Scientist: Which surface does this minibinder cover? The target is a nucleotidyltransferase substrate binding protein from Bacteroidota.

Target sequence: MELSEKYKIELSNPQKAVLSFEAALNTTFHHLDSIGNDLIQNGRIQKFEYCAELAWKISKMHVELSEGIISNSLKGVYKTMFQSALITEDQYSSLFKTIEDRNLLSHIYEEATYQIVYLNIQEHLKAFKILLGVLSKKGGRV

Starting binder: SELSEEEQKELEAVVLALLAGDAEAYREWREKRYAERKAAGESILEVLDEVEKEFLDALKKLGPRYKAAAEAQQ

Modelled complex:
């Protein structure tokens, strides 16, 4: 399978993940006790984490195909995309915040870090949607 | 490149507020810090990494102290 065709196939996974994340954020759950609300919060945060991983992976593949650059860091991939004018400064800043918030989830203070992620979670969804729009239009070359 | 004493005190207060559950204080500090350095003409490629490093260094410094104190009160 050619790399361009593999990229188009691999793009479907992050697209589905972002749609699932959006659906989870737009669904209102009523009459939940504190345990139920915690489960919904955890589920939404887990979908955020999954989207962040898949967004990075597909962006990495795109950069490898378009620039011939191999980067194994989340920041490195998005920096390359910004320096290549594939994404704007505002888009880079928004994606950087997805990395920052994801990294906080692994660090220590789950209640406080969940609150940060939740405060920004709609902005993160928007960042992923815009990124996938860019990667779908420029999936070959510009 | 180095934080002033006032900047360091502000950052540590923000970290302590975050650890006590005030995530909005951290969000506001982060946005303000980005805006200040961007307005000063600094490169976004450096600013975002440097602001994150400032925060993570302070969090690593203060996090164990806060956690130990909270556990001692239980």
């Amino acid at each position: 399978m050619e790399l361009s065709e593999k990229y188009k196939i691999e793009l479907s996974n992050p697209q589905k993940a972002v749609l699932s994340f959006e659906a989870a954020l737009n669904t209102t759950f009523h009459h939940l006790d504190s345990i139920g609300n915690d489960l919904i919060q955890n589920g939404r945060i887990q979908k955020f984490e999954y989207c962040a991983e898949l967004a990075w992976k597909i962006s990495k593949m795109h950069v490898e195909l378009s620039e011939g650059i191999i980067s194994n860091s989340l920041k490195g991939v998005y920096k390359t995309m910004f320096q290549s004018a594939l994404i704007t400064e505002d888009q880079y800043s928004s994606l950087f915040k997805t990395i920052e918030d994801r990294n906080l989830l692994s660090h220590i203070y789950e209640e406080a870090t969940y609150q940060i992620v939740y405060l920004n979670i709609q902005e993160h969804l928007k960042a992923f949607k815009i990124l996938l729009g860019v990667l779908s239009k420029k999936g070959g070359r510009v | 490149s180095e934080l002033s004493e006032e900047e360091q005190k502000e950052l540590e207060a923000v970290v302590l507020a975050l650890l006590a559950g005030d995530a909005e204080a951290y969000r506001e500090w982060r946005e303000k810090r980005y805006a200040e350095r961007k307005a000063a003409g600094e490169s976004i490629l450096e600013v975002l990494d440097e602001v994150e490093k400032e925060f993570l260094d302070a969090l690593k410094k203060l996090g164990p102290r806060y956690k130990a104190a909270a556990e001692a009160q239980q």

Colleague: It covers a mostly helical face, where the target's Phe82, Tyr92, Phe96, Leu104 and Ile116 lie among charged residues such as Lys75, Glu100 and Glu123, with Tyr109 on a loop. All three helices of the 74-residue binder touch it. Every structure and outcome here is a prediction, with no measured affinity behind it.

Scientist: What does I44D/E52K, in the binder's third helix, do?

Colleague: Predicted affinity decreases sharply. In the starting binder, Ile44 rests against the target's Phe82, Glu89 and Tyr92, while Glu52 forms a salt bridge with target Lys75. The replacements could put like charges beside Glu89 and Lys75, but no reliable pose emerges to check that inference.

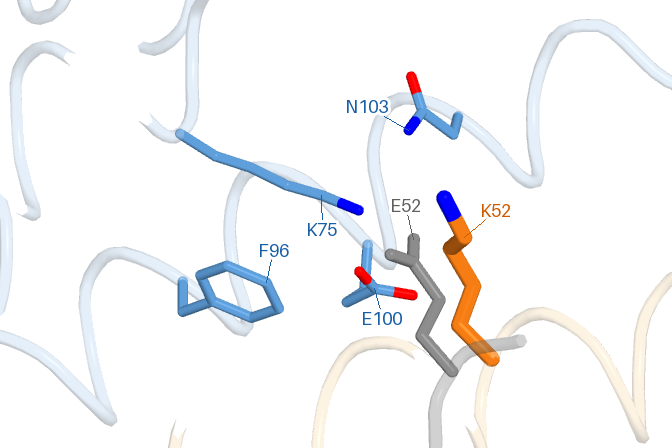
E52K is shown with the old side chain gray, the new one orange, and target Lys75, Phe96, Glu100 and Asn103 blue. Dashes in these pictures mark polar contacts in a single prediction; the text counts only contacts that most of the models share.

Scientist: And L48N/E52T, on the same helix?

Colleague: It ranks about level with the start, which remains the current lead. Binder Leu48 lies against target Tyr92, Ser93 and Phe96, whereas Asn48 only grazes the surface. Thr52 gives up the bridge to target Lys75, but hydrogen-bonds to target Glu100, which Glu52 approaches with a like charge. Relief of that repulsion may offset the lost packing.

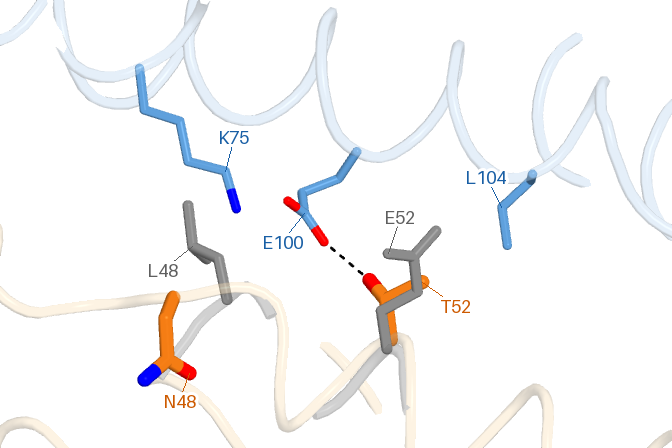
L48N/E52T is shown near target Lys75, Glu100 and Leu104, with the old binder overlaid on the new pose.

Scientist: How does R30E/L48F fare?

Colleague: It comes out far behind in the prediction. Arg30, on the binder's second helix, bridges to target Glu100 and Asp101, while glutamate there sets a negative charge beside Glu100. Binder Phe48 keeps leucine's partners. Charge reversal is a plausible cause, though the bulkier ring may contribute.

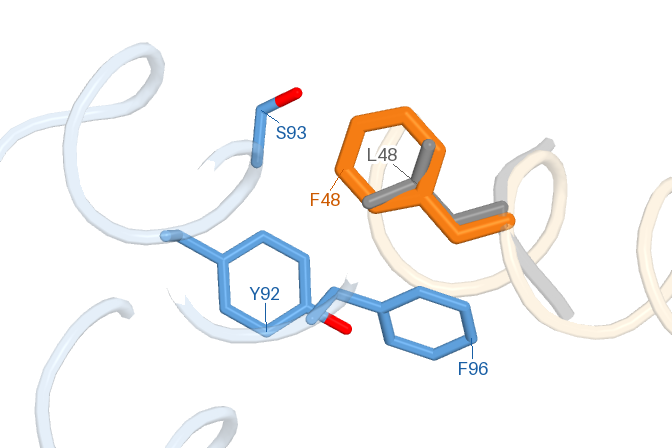
L48F is shown beside target Tyr92, Ser93 and Phe96.

Scientist: What about F55Q/P64I, in the third helix?

Colleague: That design ranks lower. Binder position 55 trades nonpolar contact with target Leu104 for a hydrogen bond to target Glu100, and position 64 only brushes target Tyr109 with either side chain. The new bond may not repay the lost packing, since polar groups must shed water to pair up.

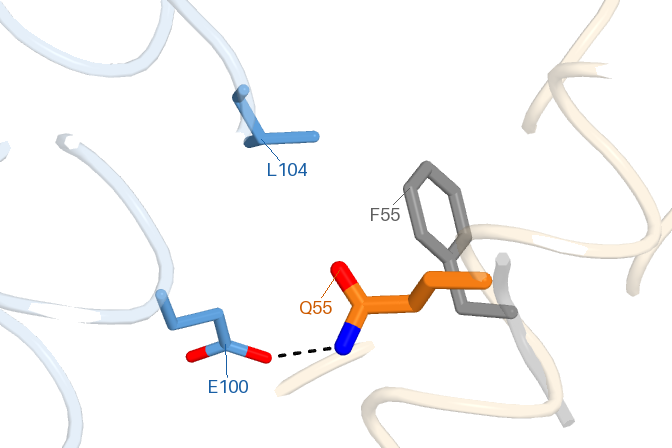
F55Q is shown with target Glu100 and Leu104.

Scientist: What happens with E24Q/R27K, in the second helix?

Colleague: Predicted affinity increases, and this becomes the current lead. Binder Lys27 keeps arginine's hydrogen bond to target Asn120 and salt bridge to target Glu123. Both new residues have less contact with target Leu119, so the contacts don't explain the gain. Removing a negative charge from the neighborhood of Glu123 might help.

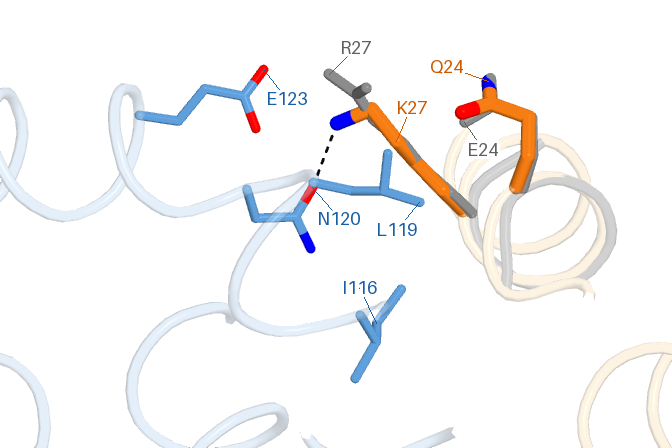
E24Q/R27K is shown with target Ile116, Leu119, Asn120 and Glu123.

Scientist: Building on that, what does L45V/K60E give?

Colleague: The ranking is essentially unchanged, so neither replacement is kept. Leu45, on the binder's third helix, reaches target Lys79, Phe82, Gln83 and Tyr92; the shorter valine retains Lys79 and Phe82. Binder Asp49 also loses its salt bridges, and position 60 has no steady contact either way. This end of the interface may tolerate some loosening, unless Glu60 compensates.

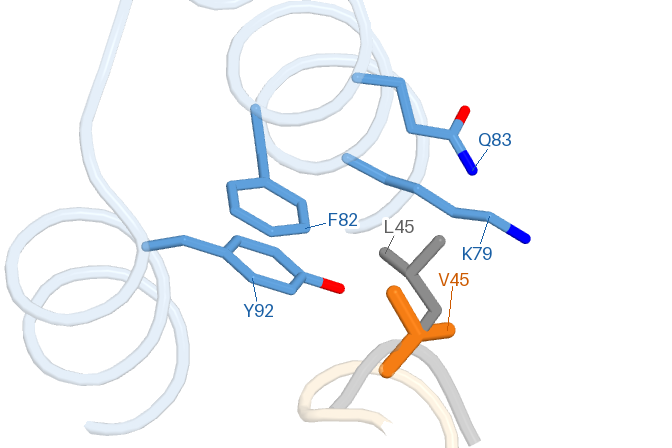
L45V is shown among target Lys79, Phe82, Gln83 and Tyr92.

Scientist: And A23H/E52H?

Colleague: The calculation strongly disfavors it. Ala23, on the binder's second helix, nestles against target Gln115 and Ile116, where histidine may not fit. Histidine at binder position 52 removes the negative charge that pairs with target Lys75. With no dependable pose, both explanations are tentative.

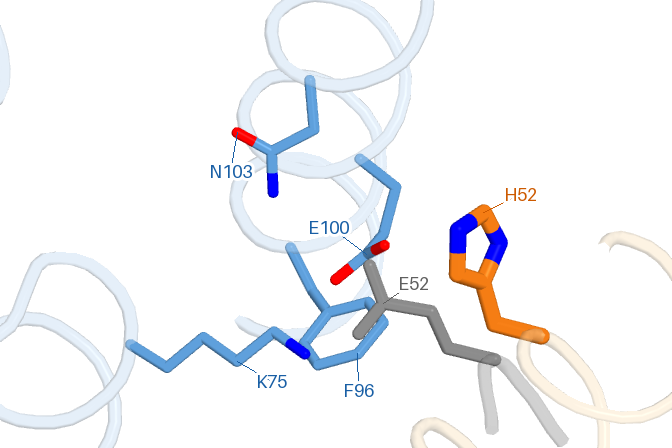
E52H is shown with target Lys75, Phe96, Glu100 and Asn103.

Scientist: Where does Y26Q/K60E land?

Colleague: It comes out ahead in the prediction, and both replacements carry forward. Tyr26, on the binder's second helix, touches target Leu104 and Ile116; glutamine keeps only Ile116. Binder Glu60 has no steady partner, and binder Tyr34 loses its contacts with target Lys97 and Glu100. These losses leave the improvement unexplained.

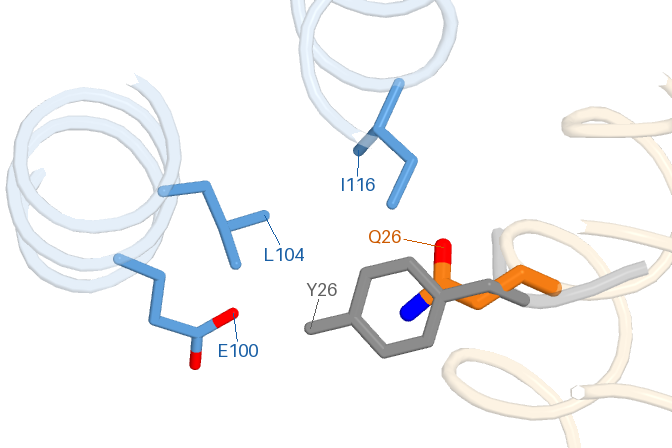
Y26Q is shown near target Glu100, Leu104 and Ile116.

Scientist: What is the outcome for A23S/L48M?

Colleague: It is expected to reduce affinity greatly. Binder Ser23 loses alanine's fit against target Gln115 and Ile116 and merely skims Leu119 and Asn120. Binder Met48 keeps the same neighbors as leucine. A hydroxyl may suit the snug site at 23 poorly, but methionine's flexibility could also carry a cost.

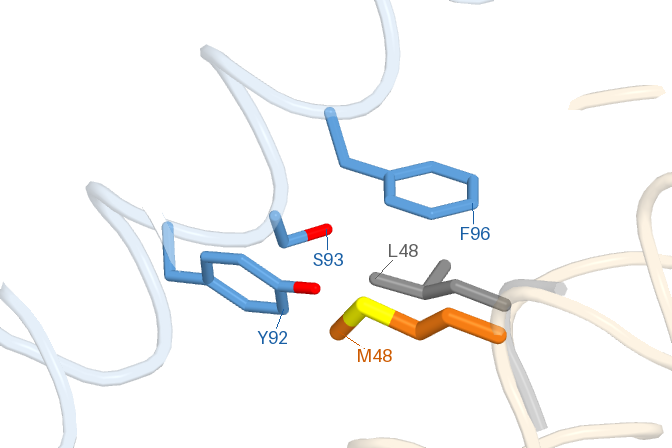
L48M is shown against target Tyr92, Ser93 and Phe96.

Scientist: How about F55H/L59V, along the third helix?

Colleague: It ranks far lower. In the current lead, Phe55 covers target Leu104 and Ile116, while the more polar histidine reaches only Leu104. Binder position 59 shifts from target Tyr109 to Ile108, and binder Leu19 loses Tyr109 too. Poorer nonpolar coverage around this loop probably outweighs the contacts gained elsewhere.

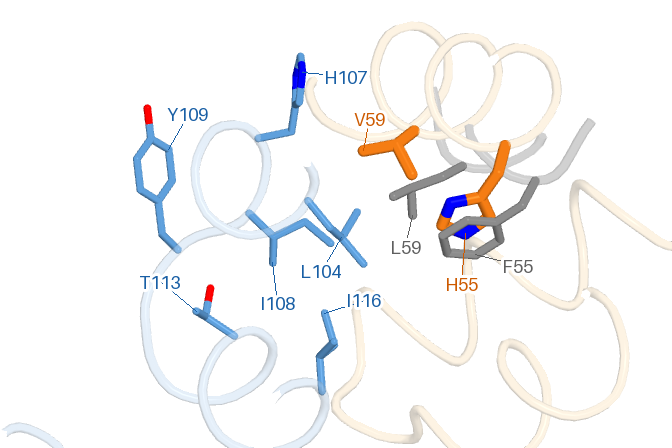
F55H/L59V is shown with target Leu104, His107, Ile108, Tyr109 and Ile116.

Scientist: What does the prediction make of L48V/F55V?

Colleague: The design falls far behind. The binder adopts a different pose, with its Val48 against target Lys47 and Tyr50 and its Val55 hardly reaching target Leu39. Valine is short and a weaker helix former, so the pair may fail to hold the third helix over target Phe96 and Leu104.

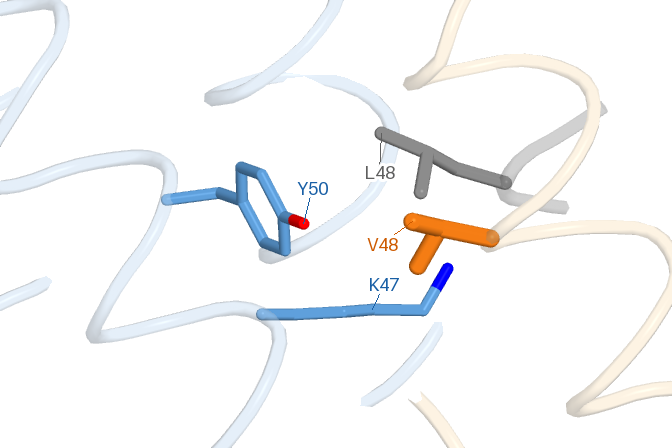
L48V is shown with target Lys47 and Tyr50, the old binder overlaid on the new pose.

Scientist: And L18V/K27S?

Colleague: Predicted affinity decreases. Leu18, on the binder's first helix, contacts target Ala112 and Ile116, and valine keeps just Ile116. Binder Ser27 loses lysine's bonds to target Asn120 and Glu123. Both side chains seem too short for their partners, though their effects can't be separated.

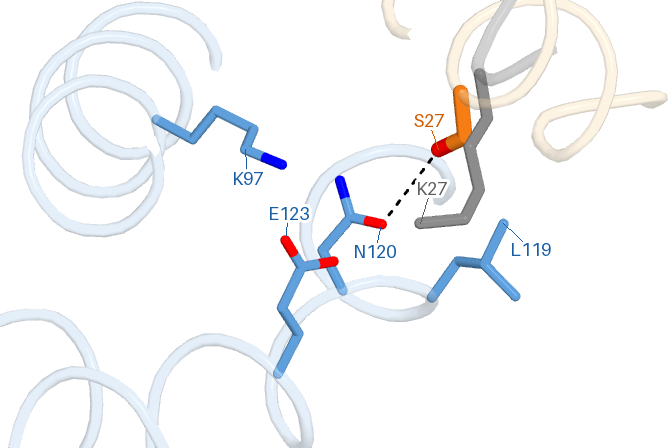
K27S is shown with target Lys97, Leu119, Asn120 and Glu123.

Scientist: What follows from Q26I/E52V?

Colleague: It is heavily disfavored by the calculation, and the binder can't be placed reliably. In the current lead, Gln26 touches target Ile116 and Glu52 pairs with target Lys75. Valine at 52 offers neither that salt bridge nor the hydrogen bond of the similarly sized threonine. That may matter, although Ile26 could share the blame.

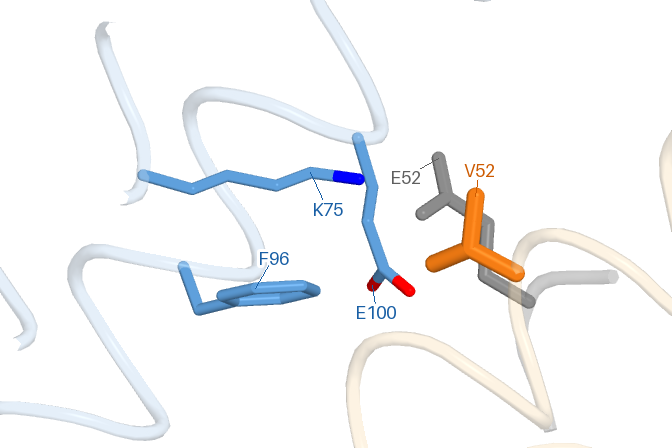
E52V is shown near target Lys75, Phe96 and Glu100.

Scientist: How does Q26N/L59Y compare?

Colleague: It ranks much lower than the current lead. Binder Asn26, a carbon shorter than glutamine, scarcely reaches target Ile116. Binder Tyr59 lies against target His107, where leucine meets Tyr109. Side-chain size may matter at both sites.

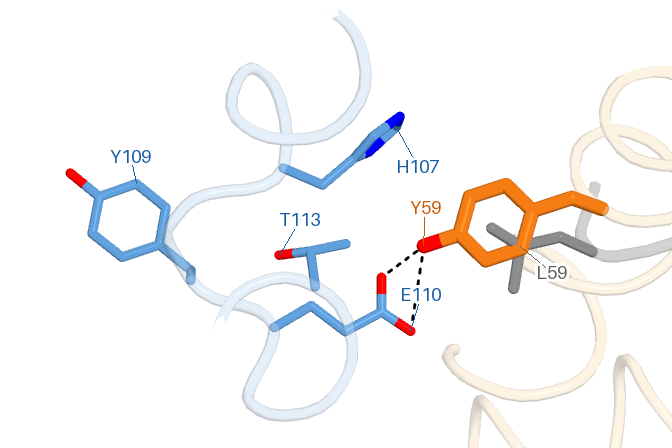
L59Y is shown with target His107, Tyr109, Glu110 and Thr113.

Scientist: What about L18G/E31A?

Colleague: Predicted affinity decreases steeply, and the pose changes. Glycine removes the binder side chain that covers target Ala112 and Ile116, and may loosen the first helix. Ala31, on the binder's second helix, removes a like charge near target Glu123, but any benefit appears to be overwhelmed.

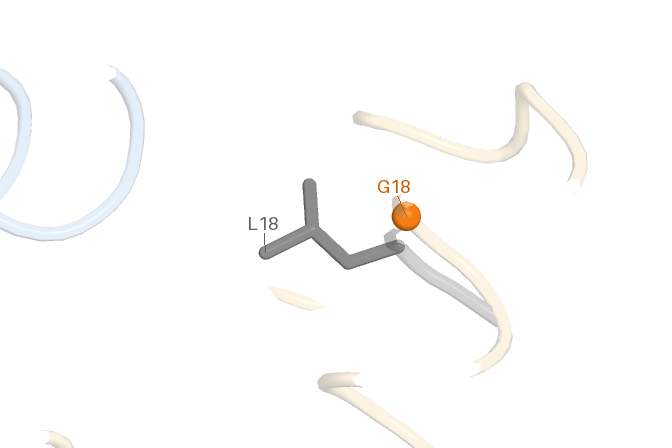
L18G is shown with the old binder overlaid on the new pose and no target residue near enough to draw.

Scientist: And Y34I/A70K?

Colleague: This pair is expected to enhance affinity, and it is kept. Tyr34, on the binder's second helix, only grazes target Glu89 and Ser93 by this stage, and isoleucine has no steady contact. Neither does position 70 on the third helix, before or after. Binder Glu60 gains a hydrogen bond to target His107, so the effect may be indirect, and neither replacement can be credited alone.

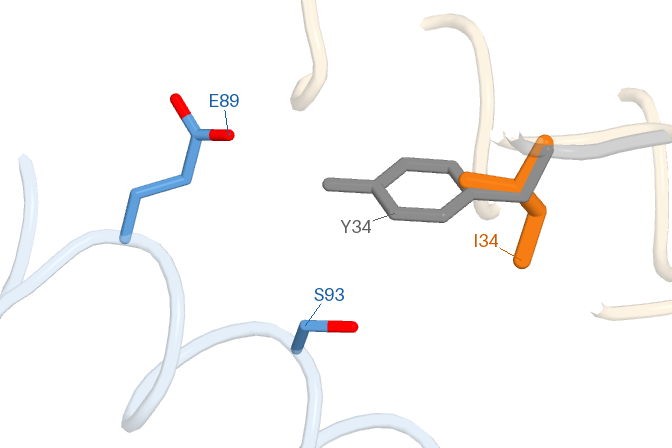
Y34I is shown near target Glu89 and Ser93.

Scientist: Which design is best overall?

Colleague: The one carrying E24Q/Y26Q/R27K/Y34I/K60E/A70K. It ranks far higher than the start, and its interface is predicted with confidence.

Its sequence: SELSEEEQKELEAVVLALLAGDAQAQKEWREKRIAERKAAGESILEVLDEVEKEFLDALEKLGPRYKAAKEAQQ

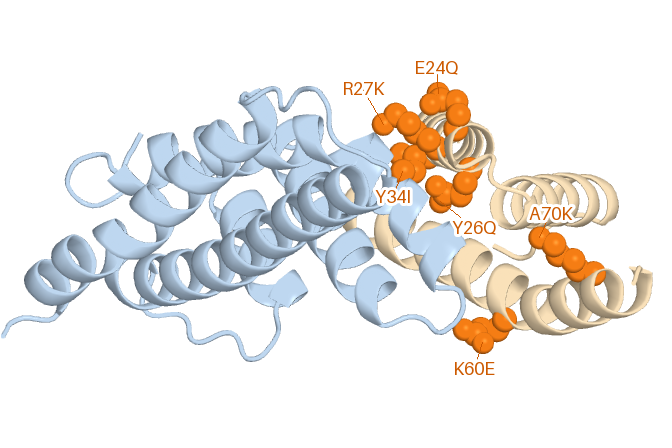
The whole final complex is shown with the target pale blue, the binder pale orange, and side chains that differ from the start as orange spheres.

Scientist: So what does this target want from a binder?

Colleague: The predictions favor a well-fitted nonpolar core, though paired replacements make each position's role an inference. Binder Leu18 and a small Ala23 sit against target Ile116, binder Phe55 spans target Leu104 and Ile116, and binder Leu19 and Leu59 meet target Tyr109. The binder's Ile44, Leu45 and Leu48 cover the target's aromatic patch of Phe82, Tyr92 and Phe96. That patch shows some tolerance, since Val45 and Asn48 each appear in a design that ranks level.

Around the core, they favor complementary polar groups: binder Arg30 by target Glu100, a long positive side chain at 27 for target Asn120 and Glu123, and at 52 either glutamate for target Lys75 or perhaps threonine for target Glu100. The binder's tyrosines at 26 and 34 appear dispensable, with glutamine and isoleucine serving in the best design.

The calculation disfavors designs that put acids at binder positions 30 or 44, shorten 18, put a larger or polar residue at 23, replace Phe55 or Leu59 with the residues tried, or put lysine, histidine or valine at 52. Every predicted gain leaves the core residues in place and changes those around them.